The site considered here, on an acyl carrier protein from Kitasatospora, poses a mixed chemical problem. Its largely helical surface sets leucine, valine and isoleucine side chains beside acidic and other polar groups, so a nanobody has to cover nonpolar surface without leaving buried charges unpaired. All structures and binding effects described here are computed, not measured.

Target sequence: MTDIASEQIPDVISQLVNLIAPTKKDRIGPDTKLVSELGYHSLAMVQMGLTLEDVFEFDGLPQERASALETVQEITDLVRELLDEGEGVLPTVDHLQSIVVPLGGDWPPAS

Starting nanobody: DVQLVESGGGLVQPGGSLRLSCAASESIAGINVLAWYRQGPGEQRELVAVILPGNIKVYADSVKGRFTISRDNAKNMVYLLMSNLRPEDTAVYYCNRGVRPPWGQGTQVTVSS

Folding the sequences together gives this model.
């Protein structure tokens, strides 16, 4: 049983962001914008929030916090903040795969 | 784990209507998020409608005004009422209590002349 390491959080977030994005990109960086670059609309923002809740097992992520996120780094920072506060857990690889594979994604990312 | 079983799919002509049902194996009264997804041939599974806490309903732009999500806690059912169906609505439809397993088998909707 292998857990996702905390230093892998940025890579996990990038994969989740691109998986949900209406406009897919080959490369996503920390300053990539959800709306203007990836086409995130209100439902995509909702799906991102639900996905973060399920992946990291957060106990309710307020939609107003999720809808205020503008960049990939802001999502990463929010996840780190919540984990540092003792909310949720880092997922196992199997848990992460169980969420992303049915949605058409992969973990780990292609190297 | 709550098992979710989808039904009500079928073959319809463009402009037609269908009501999809999702039966839960136990009470859904305590489940805050209920959603319908769909997956067309060779496509990713996509969220089309969701009920959020406070009974707030959000829809994909492609189905807004045509689809209605609802829940009946007394019957442990979630519904998707689809009207004015188009060929691009052809997909397997799934209900889920978020975005994670277990997923049901889904119910096929085919919109064709």

Numbering is sequential along each chain, and every replacement is in the nanobody. At the start, its framework residues Leu47 and Trp103 rest on target Leu43, Gln47 and Pro102, while its Gln44 hydrogen-bonds to target Lys24 and the backbone of Leu19 and Leu103.

## Variant 1

Engineered into the starting design, V50S, L52K, Y59N and P101G greatly loosen predicted binding. The three original CDR2 residues touch the target's Leu43, Val46, Leu50 and Gln63, and Pro101 in CDR3 meets target Ser98. Polar side chains probably suit this mostly nonpolar patch poorly, but no reliable pose emerges to apportion the loss.

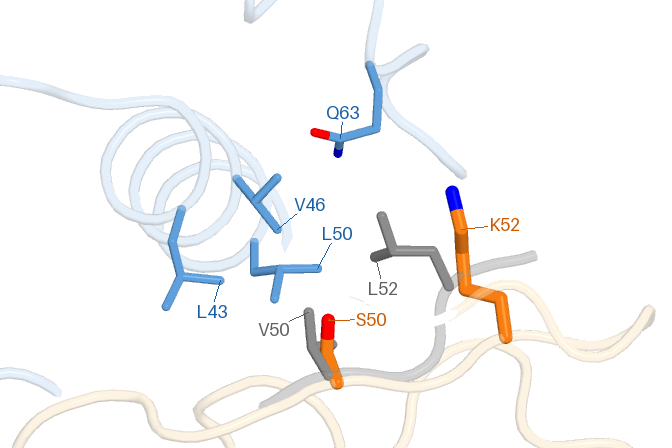
L52K and V50S, overlaid on the earlier pose near Leu43, Val46, Leu50 and Gln63, with old side chains gray, new ones orange and target residues blue. The close-ups each come from a single predicted structure, whose polar contacts are dashed; the text goes by what most predictions agree on, which may be fewer bonds.

## Variant 2

With V99Y in place, the target is predicted to be engaged far worse than by the working design. Val99 in CDR3 lies against target Thr51 and makes a backbone hydrogen bond to Asp54. The tyrosine variant has no dependable pose, suggesting too little room for a ring.

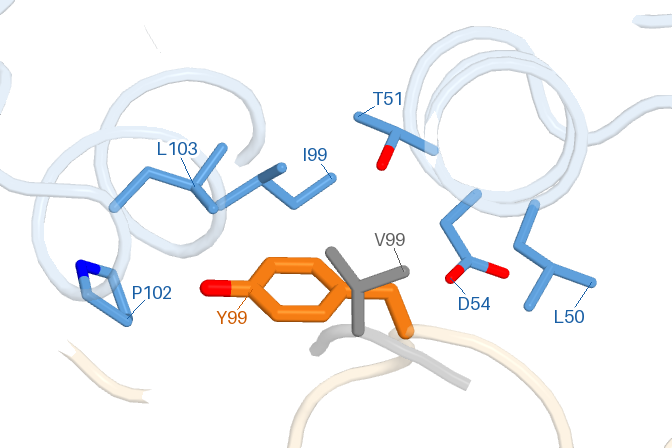
V99Y near target Leu50, Thr51, Asp54 and Ile99.

## Variant 3

With R100I, predicted binding goes down sharply. Arg100 in CDR3 rests on target Asp54. Isoleucine also reaches target His95 and Ile99, but the nanobody's Gln44 loses its bond to the Leu19 backbone. Branching close to the main chain may shift the fit.

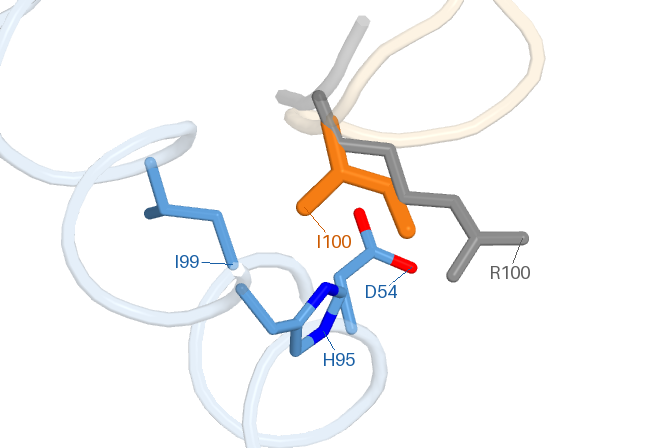
R100I with target Asp54, His95 and Ile99.

## Variant 4

If V33K is tested, it should come out ahead of the working design. Val33 in CDR1 contacts target Leu50. Lysine keeps that contact and adds a salt bridge to Glu53, plausibly because its hydrocarbon stem covers the leucine while its amine reaches the acid. V33K is carried forward.

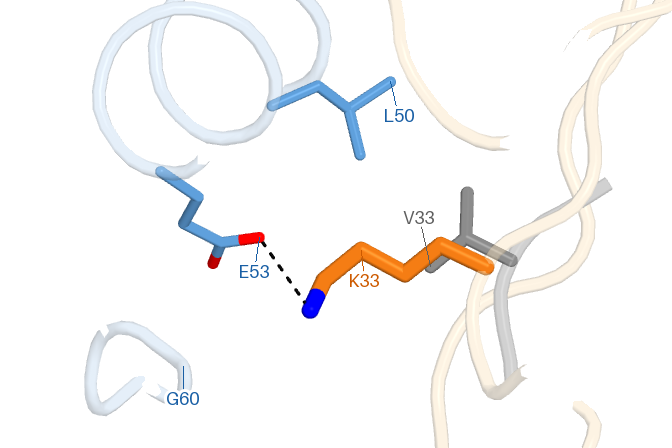
V33K with target Leu50 and Glu53.

## Variant 5

Introduced next, R100L tightens predicted binding. In the working design Arg100 forms a salt bridge with target Asp54, whereas leucine simply lies against that residue. The nanobody's Lys33 now pairs with Asp54 too, its Trp103 gains target Leu103, and its Val99 trades target Leu50 for Ile99. Leucine seems to let its neighbours settle more favorably, and it is retained.

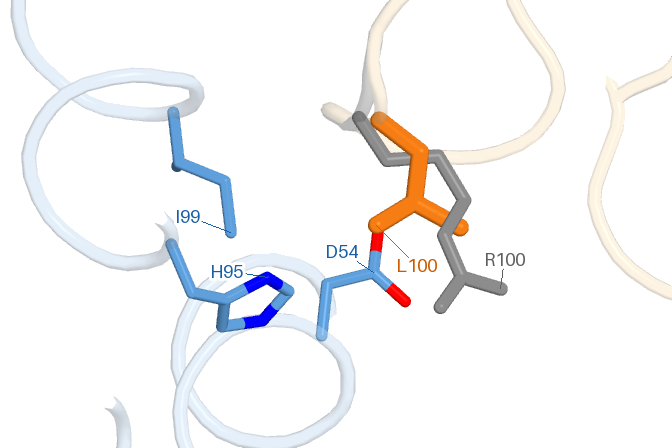
R100L with target Asp54, His95 and Ile99.

## Variant 6

With N32P, L34M, V58A and V99T in place, the modelled target is engaged better than by the working design. Positions 32 and 34 in CDR1 make no persistent contact before or after, and Ala58 in CDR2 only brushes target Leu43 and Val46, where valine rested on Leu43.

Thr99, similar in shape to valine, keeps target Thr51 and the backbone bond to Asp54, exchanges Ile99 for Leu103, and adds a second hydrogen bond to Asp54. Framework Tyr37 also reaches target Leu103. The hydroxyl is an appealing explanation, but no replacement is isolated, and all four are carried forward.

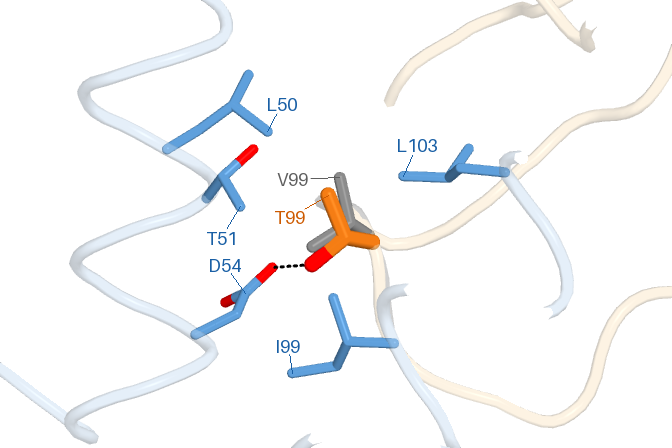
V99T with target Thr51, Asp54, Ile99 and Leu103.

## Variant 7

When K33V, M34L, A58V and L100R are combined, predicted binding drops steeply. Val33 still touches target Leu50 but forfeits the salt bridges to Glu53 and Asp54. Arg100 pairs with Asp54 and gives up Ile99, Val58 returns to Leu43, and position 34 stays out of contact. Losing the lysine probably contributes, given variant 4.

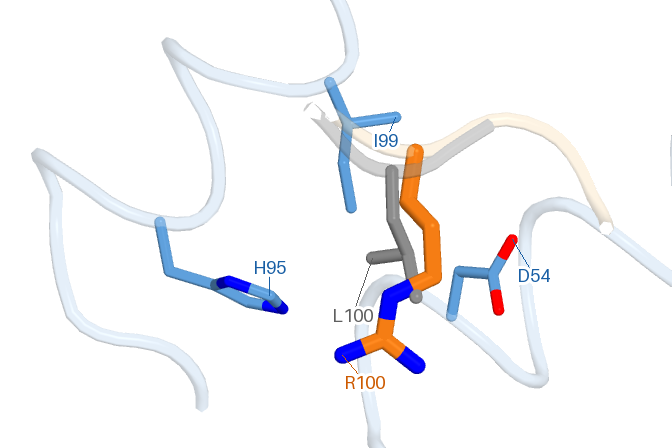
L100R with target Asp54, His95 and Ile99.

## Variant 8

A variant carrying M34L, N55D, A58V and L100R should come out behind the working design. Positions 34 and 55 have no lasting contact, and Val58 meets target Ser42 and Leu43. Arg100 again exchanges Ile99 for a salt bridge to Asp54, while Lys33 loses that acid and hydrogen-bonds to target Gln63 and the Leu61 backbone. The Tyr37 contact and Gln44's bond to target Lys24 disappear. The milder loss than in variant 7 may reflect keeping Lys33, although N55D also differs.

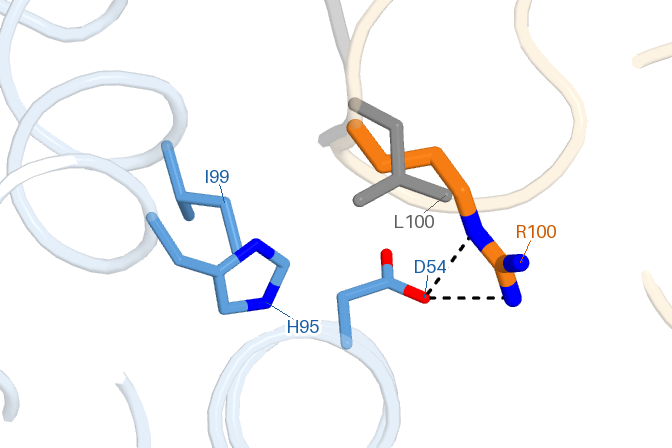
L100R in this combination, with target Asp54, His95 and Ile99.

## Variant 9

Engineered together, A58L, Y59M, T99H and P101L weaken predicted binding greatly. His99 touches target Asp54 but loses threonine's hydrogen bonds and its contacts with Thr51 and Leu103. Leu101 leaves target Ser98, Leu58 moves to Ser42, and position 59 still grazes Leu43. Lys33 also loses target Asp54. A disturbed CDR3 is a likely cause.

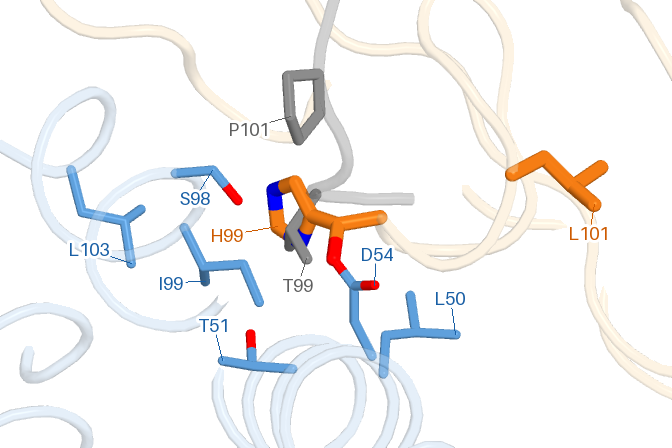
T99H and P101L near target Thr51, Asp54, Ser98 and Leu103.

## Variant 10

With A58V, G98S, T99G and P101E in place, the target is predicted to be engaged much worse, and no trustworthy pose is found. Gly98 in the working design sits lightly against target Leu50 and Asp54. Removing the Thr99 side chain and the rigid Pro101 may leave CDR3 poorly anchored.

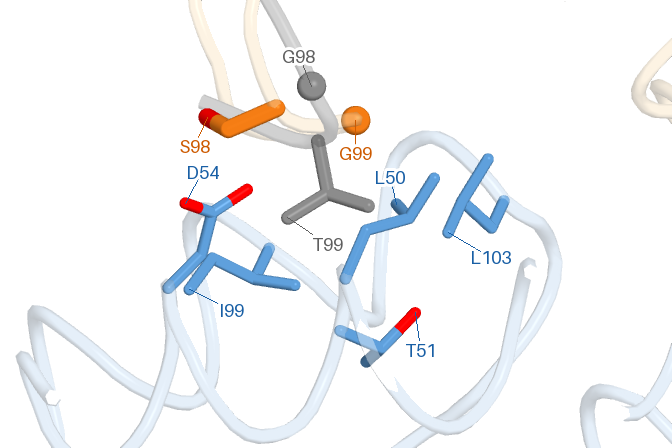
T99G and G98S, overlaid on the earlier pose near target Leu50, Thr51 and Asp54.

## Variant 11

With V50I, G98H, T99Y and P101Q, computed binding falls a long way. The new contacts cannot be placed with confidence. Two rings replace small residues facing target Leu50, Thr51 and Asp54, so crowding is plausible, as with tyrosine in variant 2.

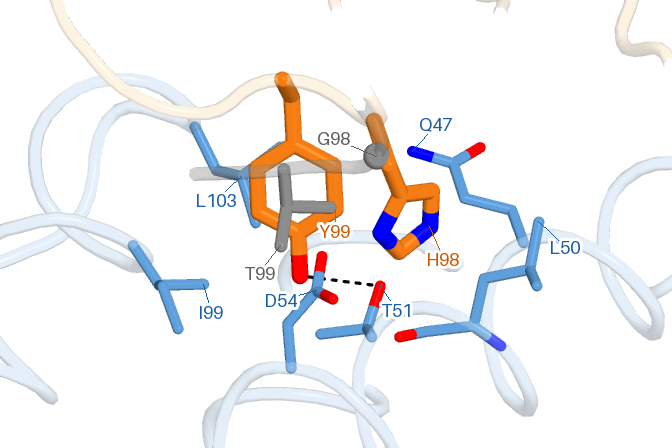
T99Y and G98H near target Leu50, Thr51 and Asp54.

## Variant 12

If L52G, G98P, T99V and L100M are tested together, they should finish far behind the working design. Again the pose is uncertain. Glycine removes a side chain that skims target Val46, valine lacks a hydroxyl for Asp54, and proline may distort CDR3. The effect of methionine cannot be separated.

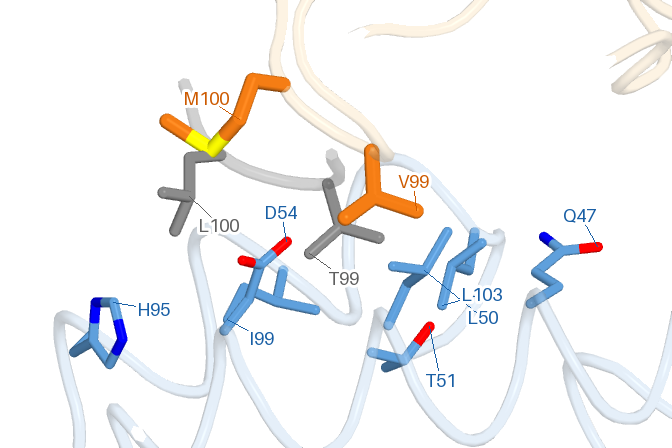
T99V and L100M near target Thr51, Asp54, His95 and Ile99.

## Variant 13

Placed alone in the working design, L100K loosens predicted binding. Lysine keeps leucine's contacts with target Asp54 and Ile99 and adds a salt bridge to Asp54, although Gln44 loses its bond to target Lys24. As with arginine, the ion pair may not repay the cost of removing water from a charge here.

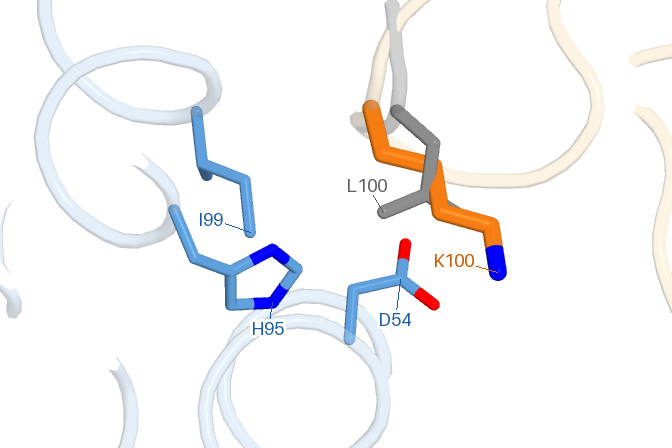
L100K with target Asp54, His95 and Ile99.

## Variant 14

With L100F in place, modelled engagement of the target is far worse. The ring stays on target Asp54 but meets His95 instead of Ile99. Gln44 loses its bonds to target Lys24 and Leu103, and Trp103 also leaves Leu103. Like isoleucine, phenylalanine reaches His95 while framework bonding suffers, suggesting that shape matters as well as hydrophobicity.

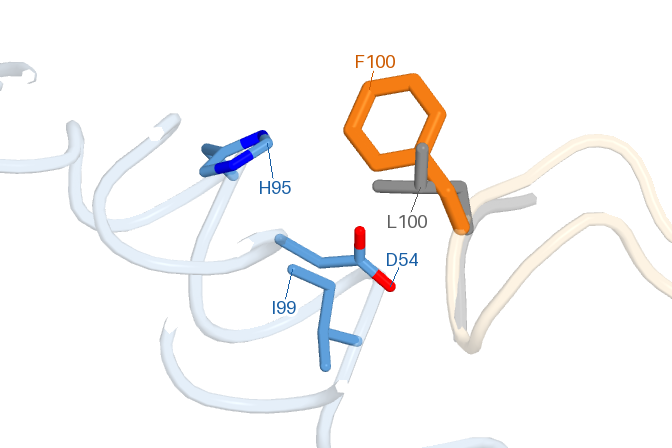
L100F with target Asp54, His95 and Ile99.

## Variant 15

With K33R, predicted binding stays about where it is. Arginine preserves the contact with target Leu50 and the salt bridges to Glu53 and Asp54, adding a hydrogen bond to the Leu50 backbone. Either long, positive side chain appears to serve, and the working design keeps lysine.

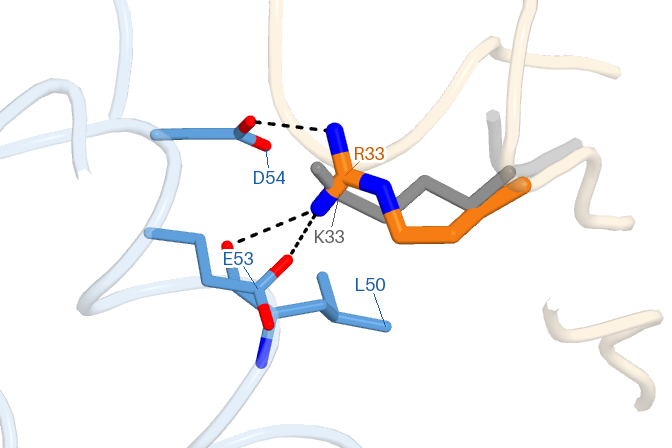
K33R with target Leu50, Glu53 and Asp54.

## Variant 16

Tested alone, V50S should come out far behind the working design. Val50 lightly touches target Leu43, Val46 and Leu50, whereas serine only grazes Val46. Such slight contacts hardly explain so large a loss, but valine may shield this nonpolar patch or support CDR2.

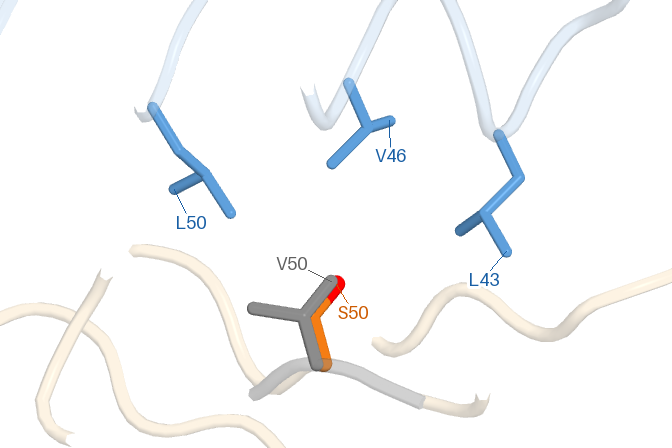
V50S with target Leu43, Val46 and Leu50.

## Variant 17

Engineered into the working design, A58G roughly preserves predicted binding. Alanine brushes target Leu43 and Val46, and glycine only Leu43, so the methyl group seems to contribute little. Alanine is kept.

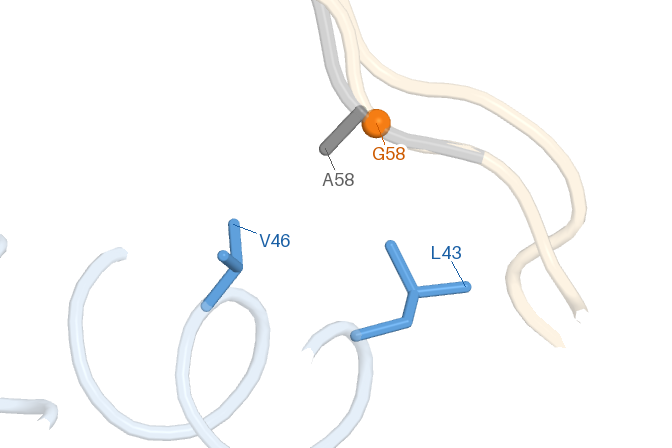
A58G with target Leu43 and Val46.

## Resulting design and target preferences

The best design is variant 6, which carries N32P, V33K, L34M, V58A, V99T and R100L. It has a confidently modelled interface and is predicted to bind far better than the start.

Final nanobody: DVQLVESGGGLVQPGGSLRLSCAASESIAGIPKMAWYRQGPGEQRELVAVILPGNIKAYADSVKGRFTISRDNAKNMVYLLMSNLRPEDTAVYYCNRGTLPPWGQGTQVTVSS

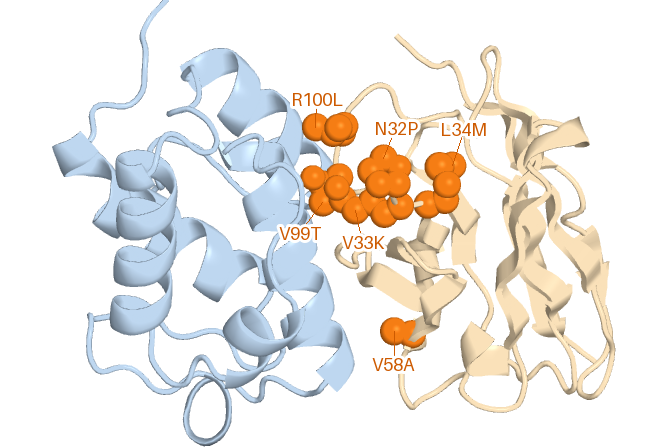
The final complex, with the target pale blue, the nanobody pale orange and side chains that differ from the start as orange spheres.

The predictions favor lysine or arginine at nanobody position 33, lying over target Leu50 and pairing with Glu53 and Asp54. In CDR3 they favor leucine at 100, against target Asp54 and Ile99, and a compact residue at 99. Threonine there hydrogen-bonds to Asp54, although its benefit is seen only in combination. Pro101 on target Ser98 is replaced only in unfavorable combinations, so its own role remains uncertain.

Facing target Leu43 and Val46, the predictions favor nonpolar valine at 50 and accept alanine or glycine at 58. Framework Tyr37, Leu47 and Trp103 supply further packing on target Leu103, Leu43, Gln47 and Pro102, and Gln44 bonds to target Lys24 and the Leu103 backbone. The models disfavor rings at 99, serine at 50, and a positive charge, isoleucine or phenylalanine at 100.